The binder covers a largely nonpolar surface on a putative ArsR family transcriptional regulator from Pseudomonadota, formed by the target's N-terminal helical region and by loops and helices further along the chain. The binder is a 66-residue minibinder whose first helix supplies most of the interface. All structures and effects described here are computed predictions, not measurements.

Target sequence: MTVQLLGSIRQLFGEAGLDKLIDQRSVETRANYLAALKPMKGLKARLTKLAEIRSAEGYMAELQKDGRDWLLLENHCPICAAARTCQGFCRAELQLFAEIVGDEGVIVREEHVLAGARRCAYRITPAAK

Starting binder sequence: GIVFSKAQKIHMVQSVYEFLLNMLQDAEKVFPEEMKDPKIAKTIRQLKRQNRKDEKREIAEVLAEN

Predicted starting complex, target first:
Amino acid sequence: MTVQLLGSIRQLFGEAGLDKLIDQRSVETRANYLAALKPMKGLKARLTKLAEIRSAEGYMAELQKDGRDWLLLENHCPICAAARTCQGFCRAELQLFAEIVGDEGVIVREEHVLAGARRCAYRITPAAK
Amino acid sequence: GIVFSKAQKIHMVQSVYEFLLNMLQDAEKVFPEEMKDPKIAKTIRQLKRQNRKDEKREIAEVLAEN
């Protein structure tokens, strides 16, 4: 049923229309996240709050330390559960997380559910002082 | 590996259907001219209703697990 709903959106508005919806959703998400993270000072505080927001949205996120790196683990993905593909949403997600990390580090996606991993995992390497 | 409680499973189901509802609501903002077409507006309303029905059904399935 969830896959069928996105198919109906494509039929009503086309692939270009679906792209516009992805962009609009990304704009709304960015605004909400940046507002919530504005009072958080430092990389650890921002990542901790981000994991809380993601869990409240159903991603069931955990933040772990791995040496000097942080691992943000998302144990569920509502988008992947709702869609056979989430490429546009996944790109928008990584872009937002990179903006949240900013100059305080480098973020990469190490594991991706669409590539066969059981969960999504992001590695954040703090910037050198 | 990870085992989720029934409460966590329900939260995950709710999150999927909230994502889909947000997409339908965004369509009203992004396509204001298309929404003037009564057939499109009716289809969006029907999708919202079906979305709620599917959510309730999936929550009931989680609650019915042994």

Each variant is compared with the reference, the best design so far, which is initially the starting binder. Edits always refer to binder residues.

## Variant 1: N22->Y + F31->V

N22, in helix 1, rests against target R25, and F31, in the following loop, lies across target F13, G17, K20 and L21. The predicted binding verdict is neutral, and the reference stands. Y22 still meets R25, while V31 reaches only F13. New packing by binder V16, F19 and M23 may offset the lost ring.

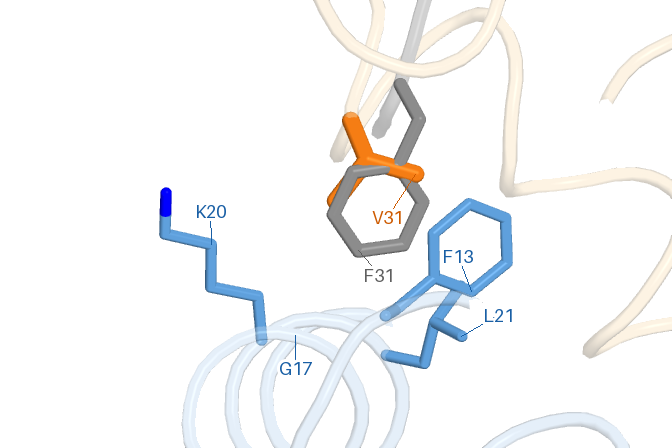
F31->V beside target F13, G17, K20 and L21, with the old side chain gray, the new one orange and target residues blue. Dashes in these pictures mark polar contacts in a single prediction; some don't hold up in repeat predictions, and the text doesn't count them.

## Variant 2: Q8->N + S15->A + M23->A

In helix 1, Q8 touches target M60, S15 hydrogen-bonds to the backbone of target E57 and G58 beside P78, and M23 contacts target L21 and F89. In short, binding is predicted to be worse, and the edits are dropped. N8 and A23 only graze the target, and A15 keeps P78 but has no hydroxyl for hydrogen bonding. Any of these losses could be responsible.

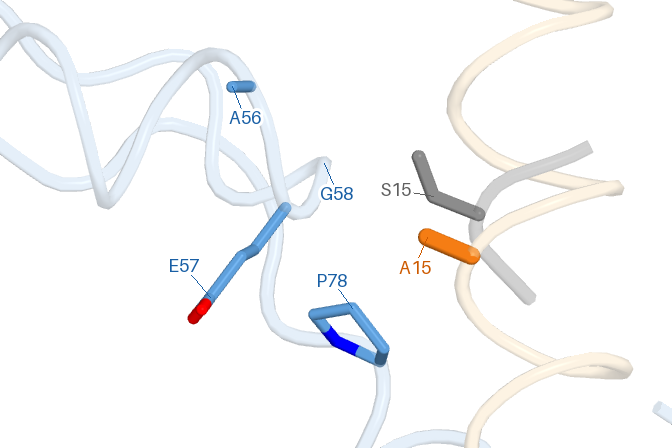
S15->A with target A56, E57, G58 and P78.

## Variant 3: F4->W + F19->W + N51->Q

Loop residue F4 sits on target M60, F19 in helix 1 meets target I79, A82 and F89, and N51 in helix 3 brushes target L5. This variant may well bind as tightly as the reference, by prediction, and is not adopted. W4 adds N75, W19 gives up A82, and Q51 remains peripheral. The larger rings appear to fit without net benefit.

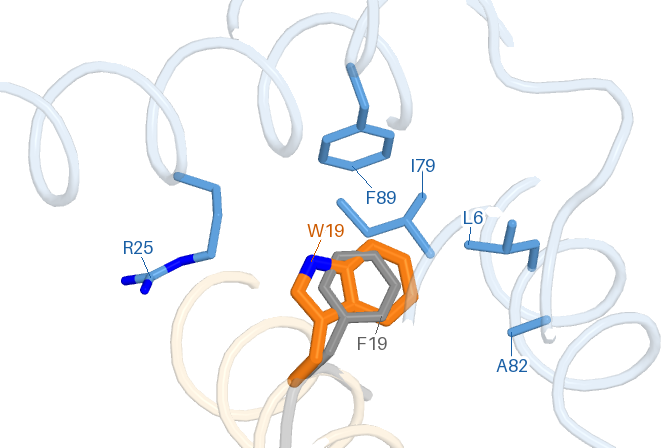
F19->W with target R25, I79, A82 and F89.

## Variant 4: I2->Y + N22->D + F31->S

I2, in the N-terminal loop, touches target N75, N22 meets target R25, and F31 covers the patch around target F13 and L21. With these edits in place, predicted binding falls, so the reference is kept. Y2 gains a hydrogen bond to target E62, but D22 leaves the interface, S31 retains only F13, and binder D26 loses its salt bridge to R25. Since V31 gives up the same contacts in variant 1 without a net penalty, serine's polarity or the disruption around R25 seems the likelier cause.

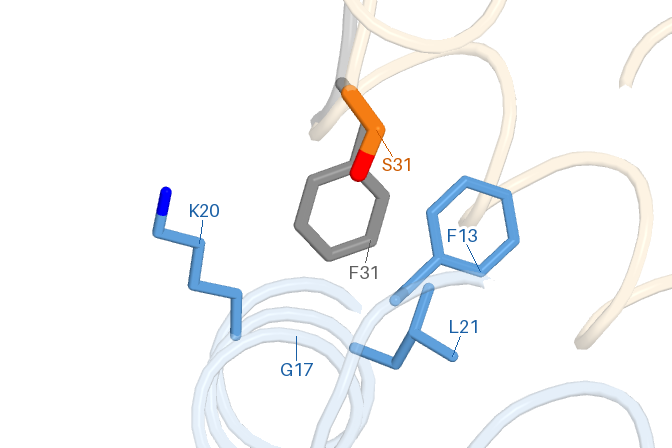
F31->S with target F13, G17, K20 and L21.

## Variant 5: L24->V + Q50->L

L24, in helix 1, lies against target L5 and I9, and Q50, in helix 3, touches target M1. The computed verdict on binding is unfavorable, and neither edit is retained. Both new side chains lack a lasting target contact, and binder S15 loses its bond to target G58. Valine is probably too short to reach L5 and I9, although its effect is not isolated.

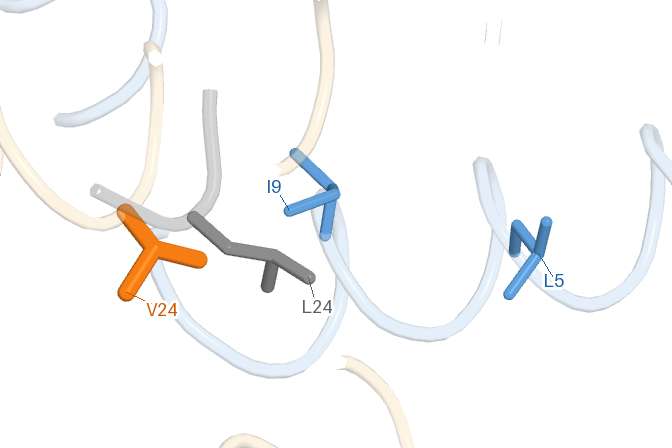
L24->V with target L5 and I9.

## Variant 6: M23->F

M23 points from helix 1 toward target L21 and F89. The predicted result, briefly, is little change in binding, and the reference stays. F23 extends to target L6, I9, L18 and I22 as well. An aromatic ring suits such a nonpolar pocket, and the contacts do not explain why no gain follows.

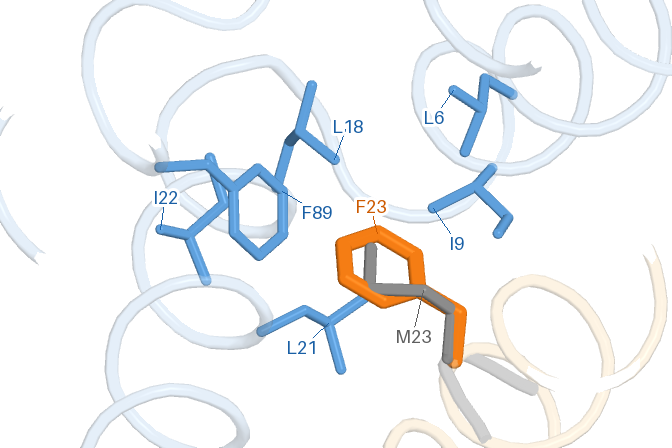
M23->F with target L6, I9, L18, L21, I22 and F89.

## Variant 7: F19->A

The F19 ring rests on target I79, A82 and F89. Taken alone, F19->A is expected to bind about as tightly as the reference, and it is not carried forward. A19 only skims I79, while binder M23 picks up target L6. The ring seems dispensable in this background, despite its broad contact.

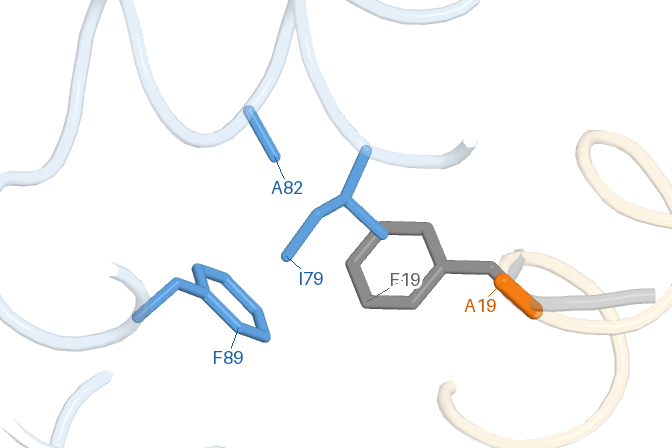
F19->A with target I79, A82 and F89.

## Variant 8: V16->T

V16, in helix 1, contacts target P78 and A82. With V16->T in place, predicted binding rises, and this variant becomes the reference. T16 gives up A82 but stays against P78 and hydrogen-bonds to its backbone. Threonine has nearly the shape of valine, so the likely benefit is a hydroxyl that satisfies a backbone carbonyl without added bulk.

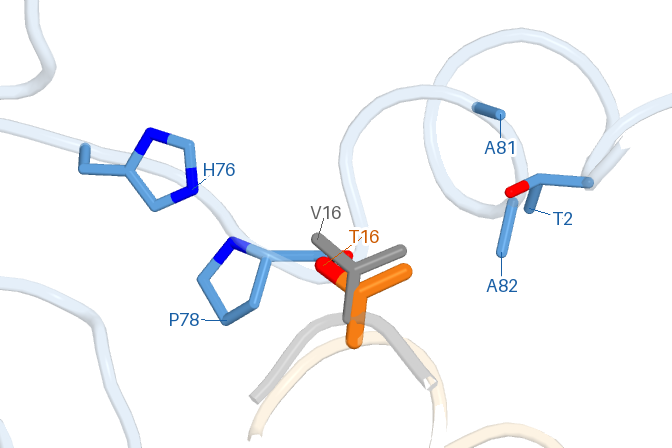
V16->T with target T2, H76, P78, A81 and A82.

## Variant 9: L20->K + M23->F + D26->N

Along helix 1, L20 touches target T2 and L5, and M23 now meets target L21, R25 and F89. D26 lies against target Q24 and forms a salt bridge with R25. The modelled binding verdict is favorable, and all three edits enter the reference. Binder K20 keeps leucine's partners and adds M1, F23 fills the nonpolar pocket, and N26 trades the salt bridge for a hydrogen bond to target E28. The neutral amide may also relieve repulsion from E28. M23->F is neutral alone in variant 6, so the gain probably depends on the other edits or on their combination.

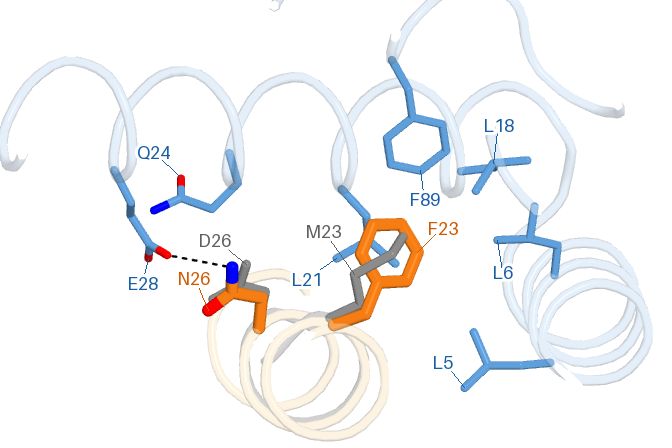
M23->F + D26->N with target L5, L6, L18, L21, Q24, E28 and F89.

## Variant 10: Q14->E

Q14, in helix 1, has no consistent contact with the target. The short answer from the prediction is no likely change in binding, and Q14 is kept. E14 also stays clear of the target, so its charge presumably has little to act on.

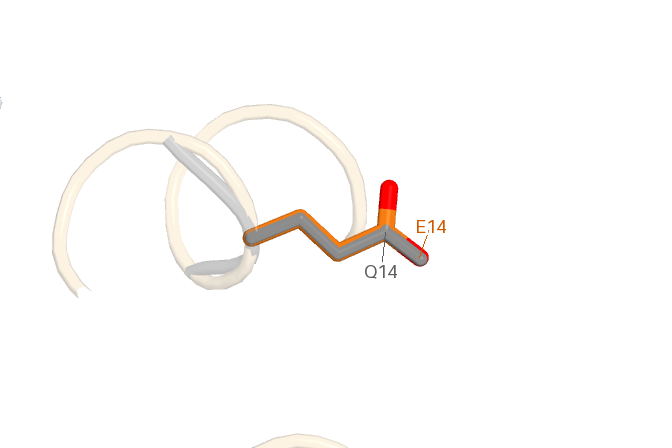
Q14->E, with no target residue close enough to be drawn.

## Variant 11: E55->Q

Binder E55 lies in helix 3, outside the interface. On its own, E55->Q is modelled to bind about as tightly as the reference, which is unchanged. Q55 finds no partner either, and removing a charge here appears immaterial.

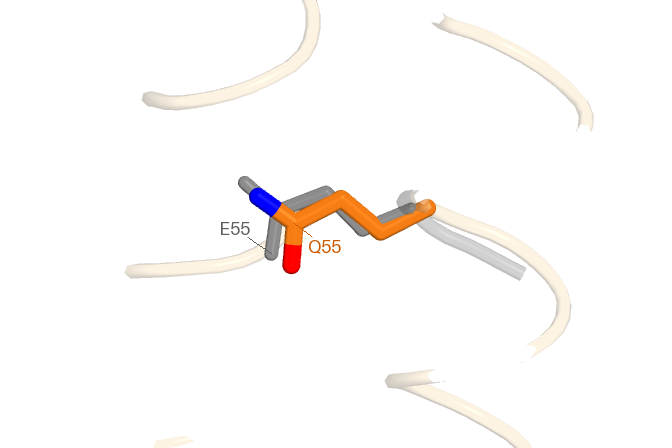
E55->Q, with no target residue near enough to show.

## Variant 12: K20->R + L24->Y + N26->Y

Binder K20 spans target M1, T2 and L5, L24 touches target L5, and N26 meets target Q24 and hydrogen-bonds to E28. With these edits, predicted binding falls sharply, and the variant is discarded. R20 and Y24 contact only L5, while Y26 keeps the E28 bond and spreads over Q24, R25 and E28. Elsewhere, binder T16 loses its bond to target P78, S15 loses P78, and F23 loses target L6. The added bulk may unseat helix 1, though no single edit can be blamed.

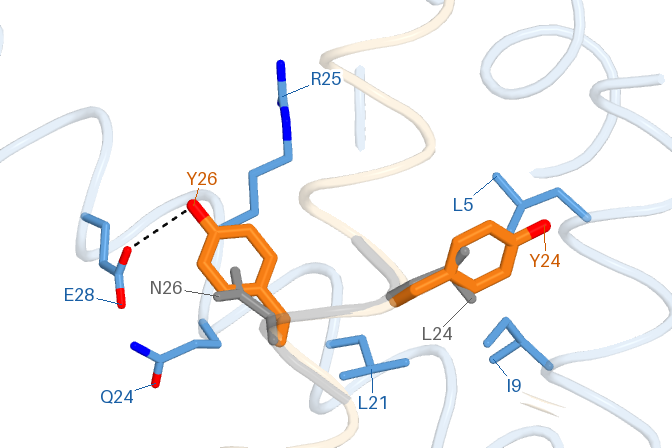
L24->Y + N26->Y with target L5, I9, L21, Q24, R25 and E28.

## Variant 13: V30->Y

V30, at the end of helix 1, touches target K20, L21 and Q24. For V30->Y, the predicted verdict on binding is neutral, and valine stays. Y30 loses K20 but hydrogen-bonds to Q24 and E28. Bonds to such polar side chains may do little more than replace those made with water.

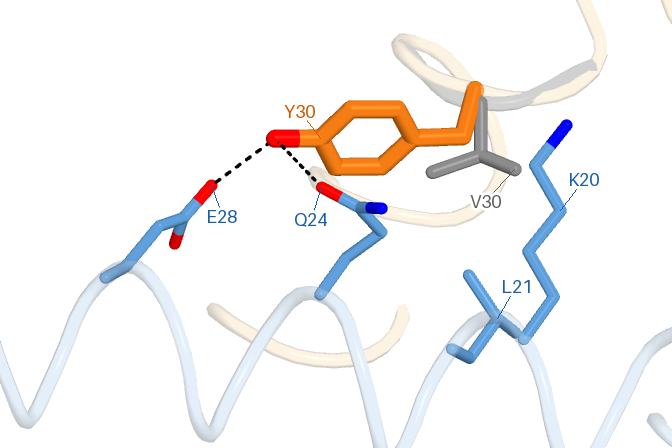
V30->Y with target K20, L21, Q24 and E28.

## Variant 14: I2->P + T43->I

I2 now contacts target N75 and R118, and T43, in helix 3, rests on target L12. In brief, binding is expected to be unchanged, and neither edit is adopted. P2 keeps N75 without R118, and I43 still meets L12. Both positions seem to tolerate these substitutions.

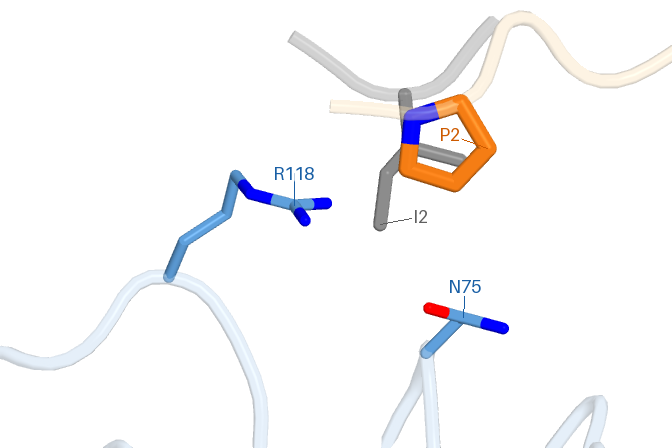
I2->P with target N75 and R118.

## Variant 15: L21->F + A27->V

In helix 1, binder L21 makes no regular target contact, whereas A27 faces target F13 and L21. This variant is predicted to bind more tightly than the reference and replaces it. F21 remains off the interface, and V27 keeps alanine's partners. Valine may fill the space between those nonpolar residues more snugly, but an indirect effect of F21 on the binder's fold cannot be excluded.

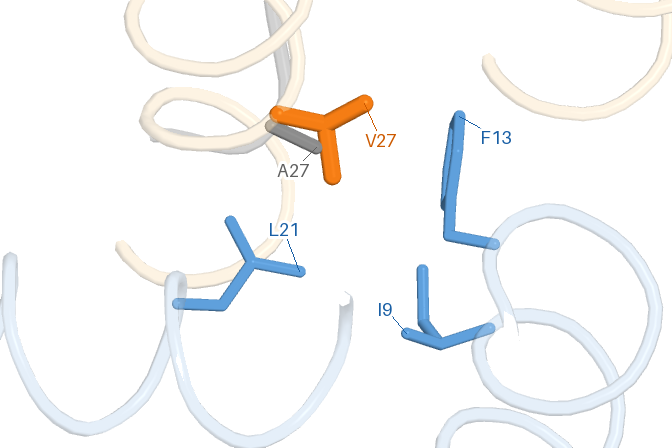
A27->V with target I9, F13 and L21.

## Variant 16: S15->N + F19->L + E34->Y

S15 hydrogen-bonds to the backbone of target E57 and touches P78, F19 meets target R25, I79, A82 and F89, and E34, in helix 2, lies on target F13. With these edits in place, computed binding falls, and the reference holds. N15 bonds to the A56 backbone instead, L19 touches only P78, and Y34 stays on F13. Binder T16 loses both its packing and its hydrogen bond with P78. Because F19->A is tolerated earlier, disturbance at positions 15 and 16 is a more plausible cause than loss of the ring.

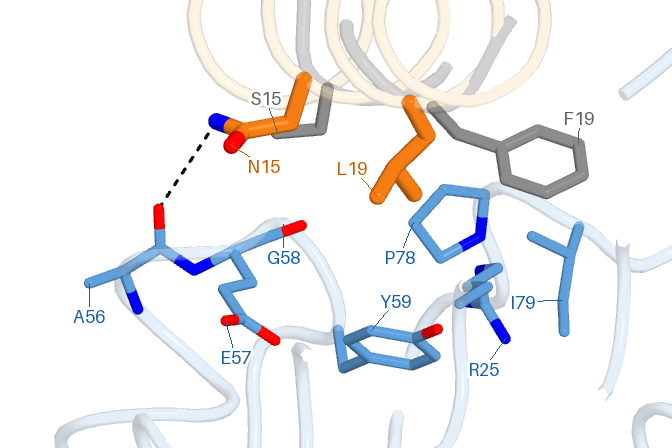
S15->N + F19->L with target R25, A56, E57, G58, P78 and I79.

## The final design

The best design is variant 15, which carries V16->T + L20->K + L21->F + M23->F + D26->N + A27->V. It is predicted to bind far better than the starting binder, with a confidently modelled interface.

Final binder sequence: GIVFSKAQKIHMVQSTYEFKFNFLQNVEKVFPEEMKDPKIAKTIRQLKRQNRKDEKREIAEVLAEN

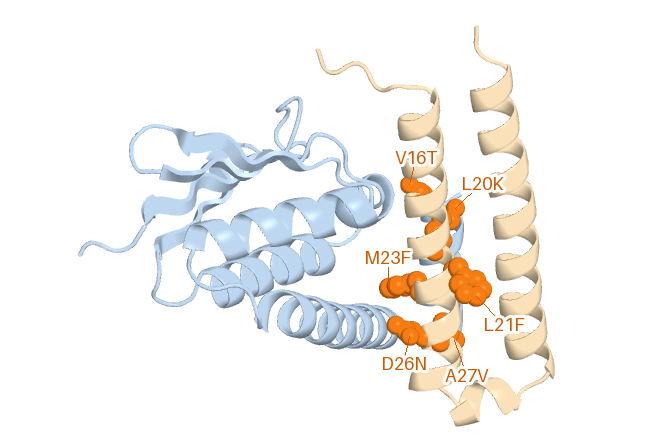
The final complex, with the target pale blue, the binder pale orange and side chains that differ from the start as orange spheres.

## What the target favors

The predictions favor a helix that pairs backbone hydrogen bonds with well-fitted nonpolar packing. Binder H11, S15 and T16 bond to the target backbone at S55 and A56, E57, and P78, respectively. Small hydroxyl side chains suit positions 15 and 16, and V16->T is the only edit that improves predicted binding by itself.

Further along, the favored binder has F23 in the pocket around target L6, L18, L21 and F89, L24 on target L5, and V27 against target F13 and L21. Binder K20 lies along target T2 and L5, and the neutral N26 bonds to target E28. Support for these choices comes from combined edits. Binder F19 and F31 make broad contacts but can be replaced in some settings, and charge edits at 14 and 55, off the interface, make no evident difference.

The predictions disfavor combinations that replace S15, shorten M23 to alanine or L24 to valine, put serine at 31 with aspartate at 22, or enlarge positions 20, 24 and 26 together. Added contacts alone, as with F23 or Y30, do not guarantee better predicted binding.